Target, a DUF493 family protein from Apibacter muscae: MSNNEINSKDINNKNSEEFYDKLKIQLDESNTLPGKYMFKFIVPTESSKIAKIQKIFEFASPTFSMRDSKNNKYTSISVNIYAVDSTSIINYYKEVSLIEGVMML

Starting binder, a nanobody of 113 residues: DVQLVESGGGLVQPGGSLRLSCAASESISTVLAMAWYRQGPGEQRELVAVIDGLLRTKYADSVKGRFTISRDNAKNMVYLLMSNLRPEDTAVYYCNRYDKGPWGQGTQVTVSS

Backbone model:
Amino acid sequence: MSNNEINSKDINNKNSEEFYDKLKIQLDESNTLPGKYMFKFIVPTESSKIAKIQKIFEFASPTFSMRDSKNNKYTSISVNIYAVDSTSIINYYKEVSLIEGVMML
Amino acid sequence: DVQLVESGGGLVQPGGSLRLSCAASESISTVLAMAWYRQGPGEQRELVAVIDGLLRTKYADSVKGRFTISRDNAKNMVYLLMSNLRPEDTAVYYCNRYDKGPWGQGTQVTVSS
């Protein structure tokens, strides 16, 4: 191991796989599903990226709340849905994660 | 409640470097976003850096290119590597989950010649 940056990238890929597995377990153990769930995201303020989030949730009867940052570079998006199970929540996170520049909060 | 203990602050000359550490009392492996904040004298607490569960990062414009946030979920640690420090970076630094309280005691960073 000669470069911490290289090791961090390898750890990041493995961490993403483990992150979803652990989150699903936590959601299942919470005994809050089916029920209300709120997603929070930050994306670059681009209509195409905002539209992608809206399309991902279009059949989930979502309530959106959006707020642009002070300099209009980023948009904060809250999505409230009635989630039927943890698998659906994880799948939504995975779909949104493919949007370039997104952060999940 | 997750308790968070910040450390690694100190007195440093302009241009110097410090690495702040944040130790969590419970697992942070499922915490969606961890963040560093700072509060200067007489100022409101401001967001400095954010890292999400997929290790993507975002920085305040004032620190971009000089600060690096990282997290080690196996050790329940979050770090802030600060380089090329300036007097305006003087503040108490706090680690927390993004947009959550309560707050710990923080760690003081003082940049002065």

The site on the target combines helical residues, including Phe19, Tyr20, Lys22, Gln26 and Tyr93, with strand residues Lys40 and Ile42 and the C-terminal stretch from Val102 to Leu105. The nanobody meets it with three loops: Thr30, Leu32 and Ala33 in CDR1; Val50, Asp52, Leu54, Arg56 and Lys58 in CDR2; and Tyr98 in CDR3. Numbering is sequential along each chain rather than by an antibody scheme, and every substitution is in the binder. All structures and binding changes here are computed, with nothing measured at the bench.

Predicted affinity class for arginine 56 to tyrosine: severely compromised. In the starting design, Arg56 hydrogen-bonds to the backbone of the target's Ser97 and Val102 and rests against Val102. The mutant cannot be placed reliably on the target. Arginine offers several hydrogen-bond donors on a long, flexible arm, an arrangement that a rigid phenol probably cannot imitate.

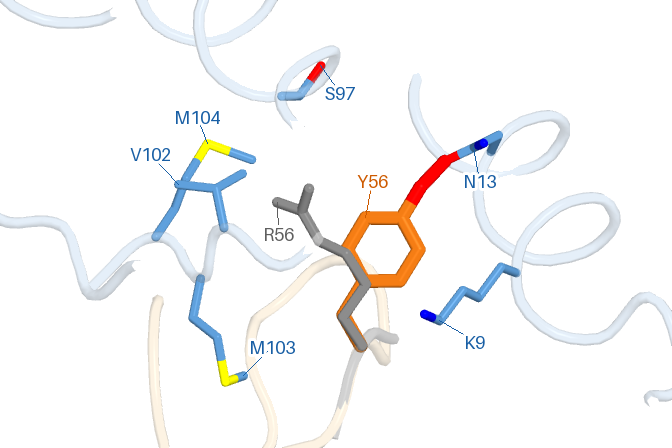
Arginine 56 to tyrosine near target Ser97, Val102 and Met103, with the old side chain gray, the new one orange and target residues blue. Throughout, dashed lines are the polar contacts of just the one model drawn; the description keeps to bonds found in a majority of the models.

Introduced together, leucine 54 to phenylalanine, leucine 55 to glycine and lysine 58 to asparagine give a predicted affinity that is greatly reduced. Before the change, Leu54 lies against the target's Ser16, Tyr20 and Met104, Leu55 grazes Asn15, and Lys58 contacts Tyr74 and Met103. No dependable binding mode emerges afterwards. Crowding at 54, a looser loop at 55 or shorter reach at 58 could each be responsible.

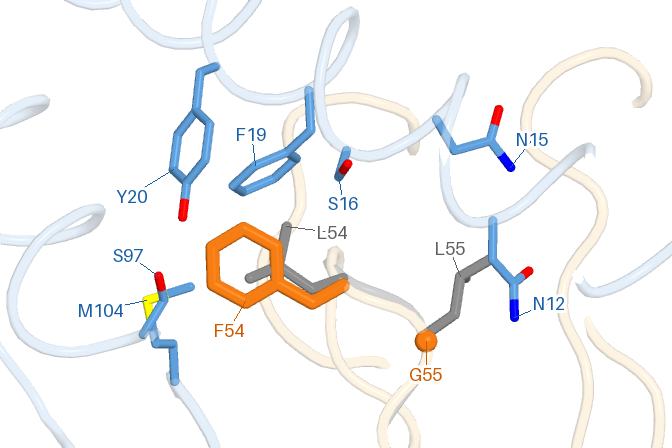
Leucine 54 to phenylalanine and leucine 55 to glycine, overlaid on the earlier pose near target Asn15, Ser16, Tyr20 and Met104.

Model output for aspartate 52 to glycine, arginine 56 to alanine and threonine 57 to phenylalanine: heavily impaired binding. Asp52 normally sits against the target's Met103 and hydrogen-bonds to the Met104 backbone, while Thr57 only brushes Met103. The mutant's placement is uncertain. Losing the two side chains that grip target backbone is a plausible cause, although the phenylalanine may also contribute.

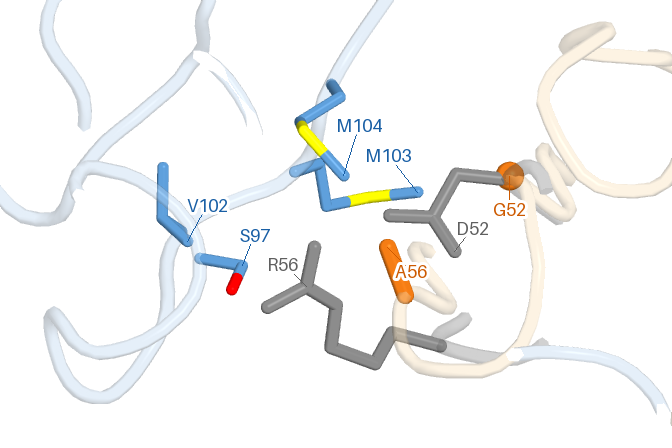
Arginine 56 to alanine and aspartate 52 to glycine, overlaid on the earlier pose near target Ser97, Val102, Met103 and Met104.

Benchmarked against the running best, still the starting design, the leucine 32 to valine mutant ranks lower for predicted binding. Leu32 nestles among the target's Phe19, Tyr93 and Leu105, whereas valine makes no lasting contact. The hydrogen bond from binder Thr30 to target Gln26 also disappears. Valine is hydrophobic too, but being one carbon shorter it apparently cannot reach this patch.

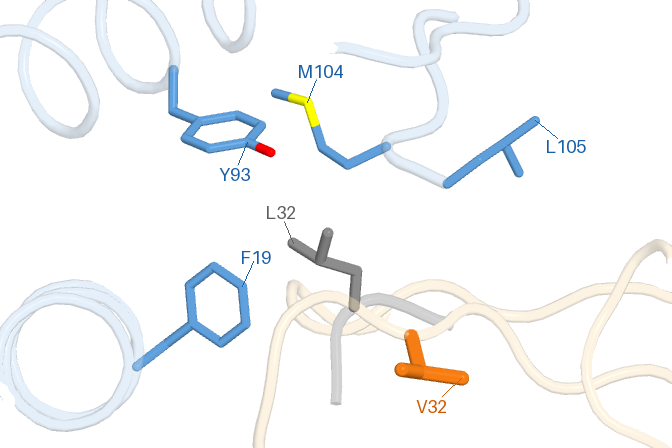
Leucine 32 to valine beside target Phe19, Tyr93 and Leu105.

Predicted affinity class for leucine 32 to arginine, threonine 57 to glutamate and tyrosine 98 to isoleucine: badly compromised. The model finds no convincing arrangement for this complex. Leu32 and Tyr98 both bear on the target's Leu105, so the mutant disturbs that contact twice and puts a charge where hydrophobic packing is needed. This is a reasonable explanation, but the three effects cannot be separated.

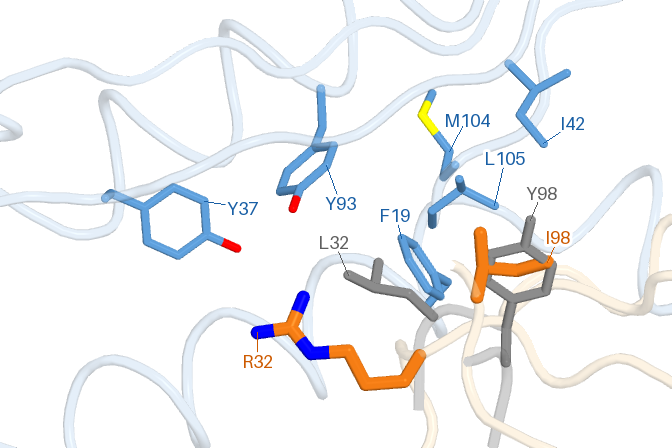
Leucine 32 to arginine and tyrosine 98 to isoleucine near target Phe19, Ile42, Tyr93 and Leu105.

Introduced alone, aspartate 52 to serine gives an expected affinity that is far weaker, with no trustworthy pose. Serine can form hydrogen bonds, but it is probably too short to reach the target's Met104 backbone while also leaning on Met103 as aspartate does.

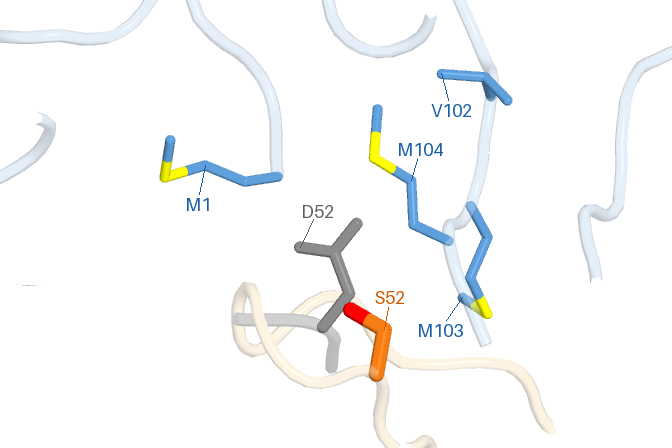
Aspartate 52 to serine near target Val102, Met103 and Met104.

Model output for aspartate 52 to asparagine, threonine 57 to lysine and lysine 58 to leucine: improved binding. Asn52, nearly the same shape as aspartate but uncharged, keeps both the contact with the target's Met103 and the hydrogen bond to Met104. Lys57, like threonine, hardly meets Met103. Leu58 retains Tyr74 and trades Met103 for Ile42, a natural partner for a nonpolar side chain. No single substitution can take the credit, and all three carry forward as the new running best.

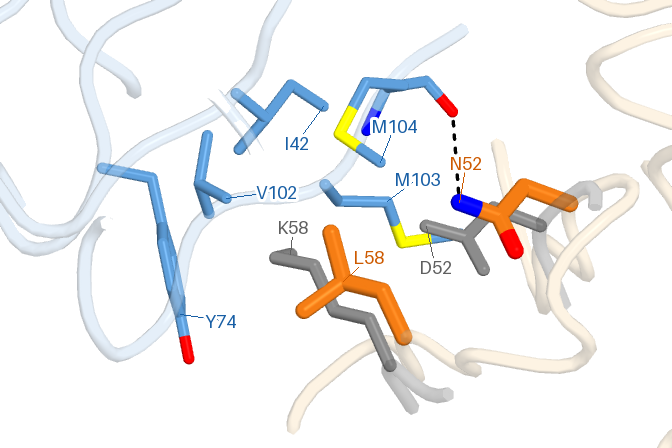
Lysine 58 to leucine and aspartate 52 to asparagine near target Ile42, Tyr74, Met103 and Met104.

Benchmarked against this running best, the mutant with arginine 56 to tyrosine, leucine 58 to isoleucine and aspartate 99 to glutamate ranks far lower for predicted binding. Tyr56 rests on the target's Met103 without arginine's backbone hydrogen bonds, and Ile58 leaves Ile42 and Tyr74 for Met103. The salt bridge from position 99 moves from target Lys40 to Arg67, and binder Leu54 loses Tyr20. Tyr56 is a likely contributor, given its earlier result alone.

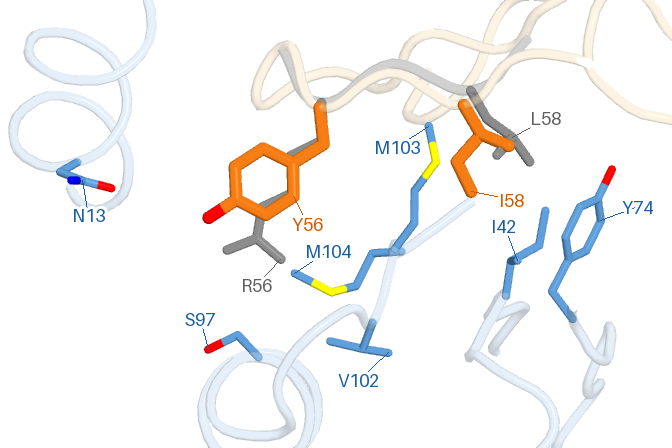
Arginine 56 to tyrosine and leucine 58 to isoleucine near target Ile42, Tyr74, Ser97, Val102 and Met103.

Predicted affinity class for leucine 58 to valine: compromised. Valine contacts the target's Met103 in place of Ile42 and Tyr74. As at position 32, a shorter side chain that branches close to the backbone seems unable to cover the distance leucine does.

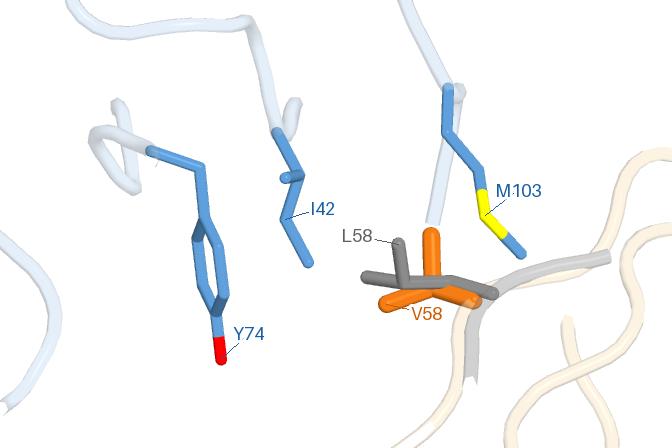
Leucine 58 to valine beside target Ile42, Tyr74 and Met103.

Introduced as a set, lysine 57 to tyrosine, leucine 58 to isoleucine and tyrosine 98 to serine give a modelled affinity that is sharply reduced. Tyr57 only skims the target's Ile6 and Met103, and this time Ile58 keeps Ile42 and Tyr74 while adding Met103. Ser98 gives up Leu105 for a faint contact with Lys40, and binder Asp61 loses a hydrogen bond to target Asn71. The missing ring at 98 is a natural suspect, though it is not isolated here.

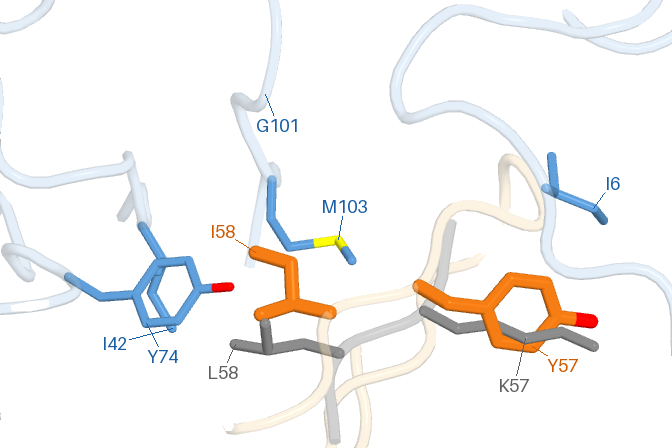
Leucine 58 to isoleucine and lysine 57 to tyrosine near target Ile6, Ile42, Tyr74 and Met103.

Model output for threonine 30 to asparagine: essentially unaltered binding. Both residues lie against the target's Lys22 and Gln26 and hydrogen-bond to Gln26, so one small polar group appears to stand in for the other. Binder Ser29 gains contact with Lys22, while Asp61 loses a salt bridge to target Lys73. The running best keeps its threonine.

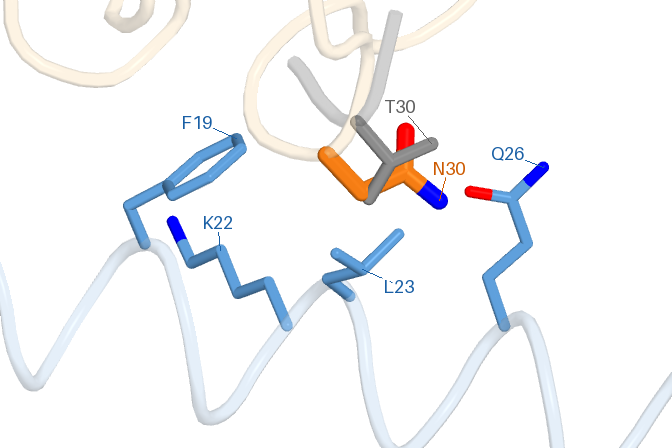
Threonine 30 to asparagine beside target Lys22, Leu23 and Gln26.

Benchmarked against the running best, the tyrosine 98 to glutamate mutant ranks lower for predicted binding. Glu98 still reaches the target's Leu105 and forms a salt bridge with Lys40, but binder Asp99 loses its own bridge to that lysine. Leu54 also loses target Tyr20, and Arg56 its bond to Ser97. The new charge seems merely to take over a neighbour's partner while unsettling other contacts.

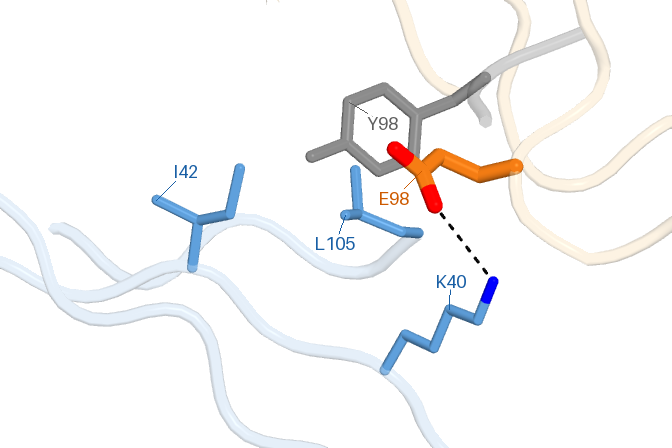
Tyrosine 98 to glutamate near target Lys40, Ile42 and Leu105.

Predicted affinity class for valine 50 to proline, leucine 54 to alanine and leucine 58 to methionine: severely compromised. In the running best, Val50 contacts the target's Met103, Leu54 spans Ser16, Phe19, Tyr20 and Met104, and Leu58 meets Ile42 and Tyr74. The mutant has no credible pose. Alanine would leave much of Leu54's space empty and proline may distort the backbone, but the blame cannot be apportioned.

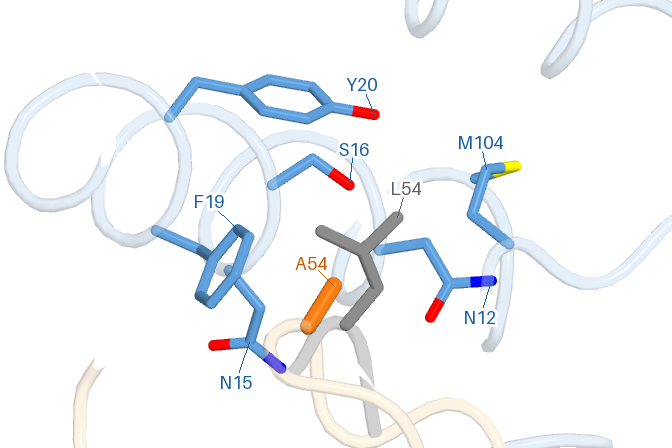
Leucine 54 to alanine near target Ser16, Phe19, Tyr20 and Met104.

Introduced into the binder, lysine 57 to threonine gives a predicted affinity that is improved. Either residue makes only marginal contact with the target's Met103, so the contacts do not explain the gain. This return to the original threonine joins the running best, and it suggests that the earlier improvement comes from Asn52, Leu58 or both.

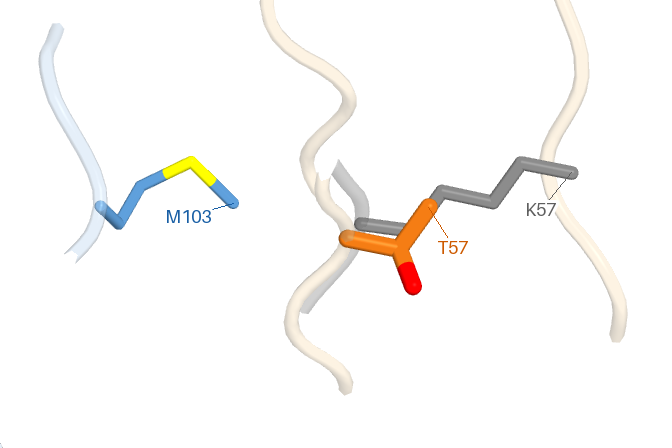
Lysine 57 to threonine beside target Met103.

Model output for threonine 30 to glycine: improved binding. Glycine gives up threonine's packing against the target's Lys22 and Gln26 and the hydrogen bond to Gln26, keeping only light contact with those two residues, Phe19 and Leu23. The bridge from binder Asp61 to target Lys73 also goes. These losses do not account for a gain, though glycine may let CDR1 settle more comfortably against the helix. Gly30 is carried forward.

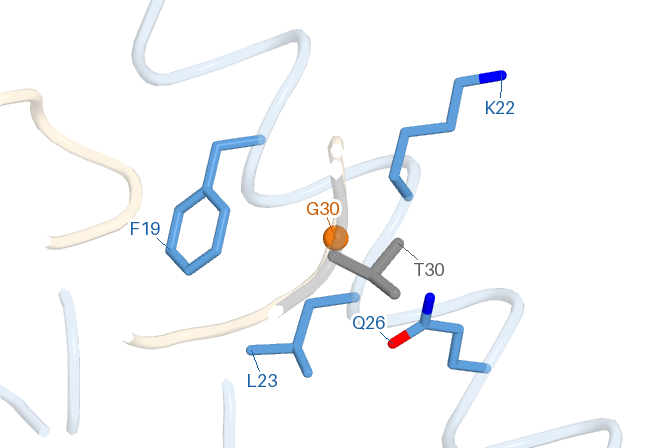
Threonine 30 to glycine beside target Phe19, Lys22, Leu23 and Gln26.

Benchmarked against the updated running best, the tyrosine 98 to tryptophan mutant ranks lower for predicted binding. Trp98 keeps the target's Leu105 and adds Ile42, and binder Asp61 regains Lys73, but the Gly53 backbone loses a hydrogen bond to target Asn15. The larger ring may shift the nanobody enough to cancel the value of its extra contact. Tyr98 stays.

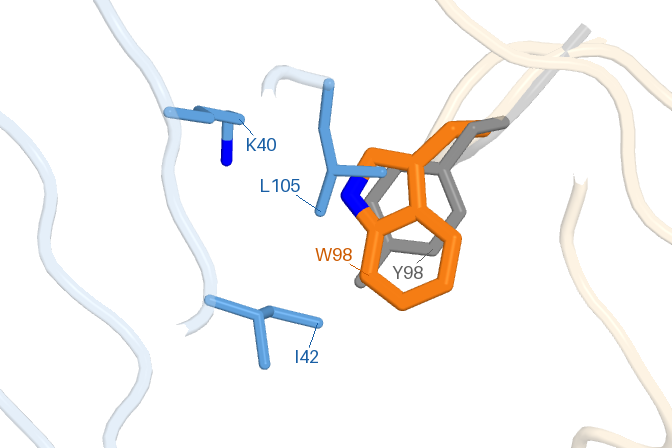
Tyrosine 98 to tryptophan near target Lys40, Ile42 and Leu105.

The best design overall is the one that carries Gly30: DVQLVESGGGLVQPGGSLRLSCAASESISGVLAMAWYRQGPGEQRELVAVINGLLRTLYADSVKGRFTISRDNAKNMVYLLMSNLRPEDTAVYYCNRYDKGPWGQGTQVTVSS

It differs from the start by threonine 30 to glycine, aspartate 52 to asparagine and lysine 58 to leucine. Its predicted binding is far better than the starting design's, and its interface is modelled with confidence.

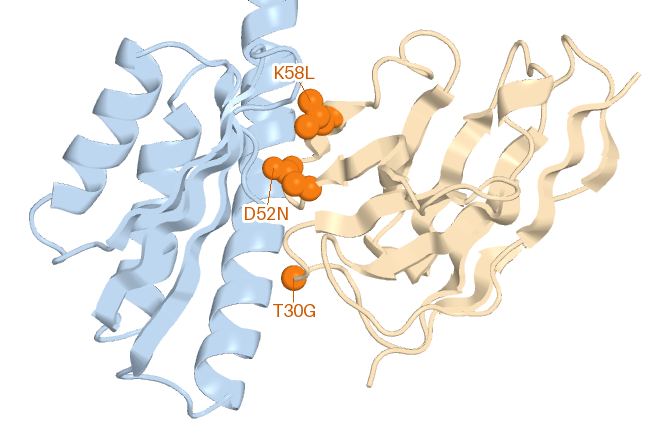
The whole final complex, target pale blue and binder pale orange, with orange spheres marking side chains that differ from the start.

Against this target, the predictions favor a binder that holds the C-terminal backbone with polar groups and covers the surrounding surface with well-sized hydrophobic ones. The polar grip comes from Asn52, bonding to the target's Met104, and Arg56, bonding to Ser97 and Val102. Position 52 appears to need a side chain shaped like asparagine or aspartate, and position 56 the reach and donors of arginine.

Leucine is the favored residue at 32, against the target's Phe19, Tyr93 and Leu105, and at 58, against Ile42. Leu54, against Phe19, Tyr20 and Met104, also looks worth keeping, although it is only ever changed alongside other residues. Tyr98 supplies a moderately sized ring for Leu105, and Asp99 pairs with Lys40. At the edges, glycine is preferred at 30 and threonine over lysine at 57.

The predictions argue against valine at 32 or 58, serine at 52, tyrosine at 56, and glutamate or tryptophan at 98. They also caution against valuing contacts for their own sake, since an added salt bridge or a larger ring can come at the expense of interactions elsewhere on the site.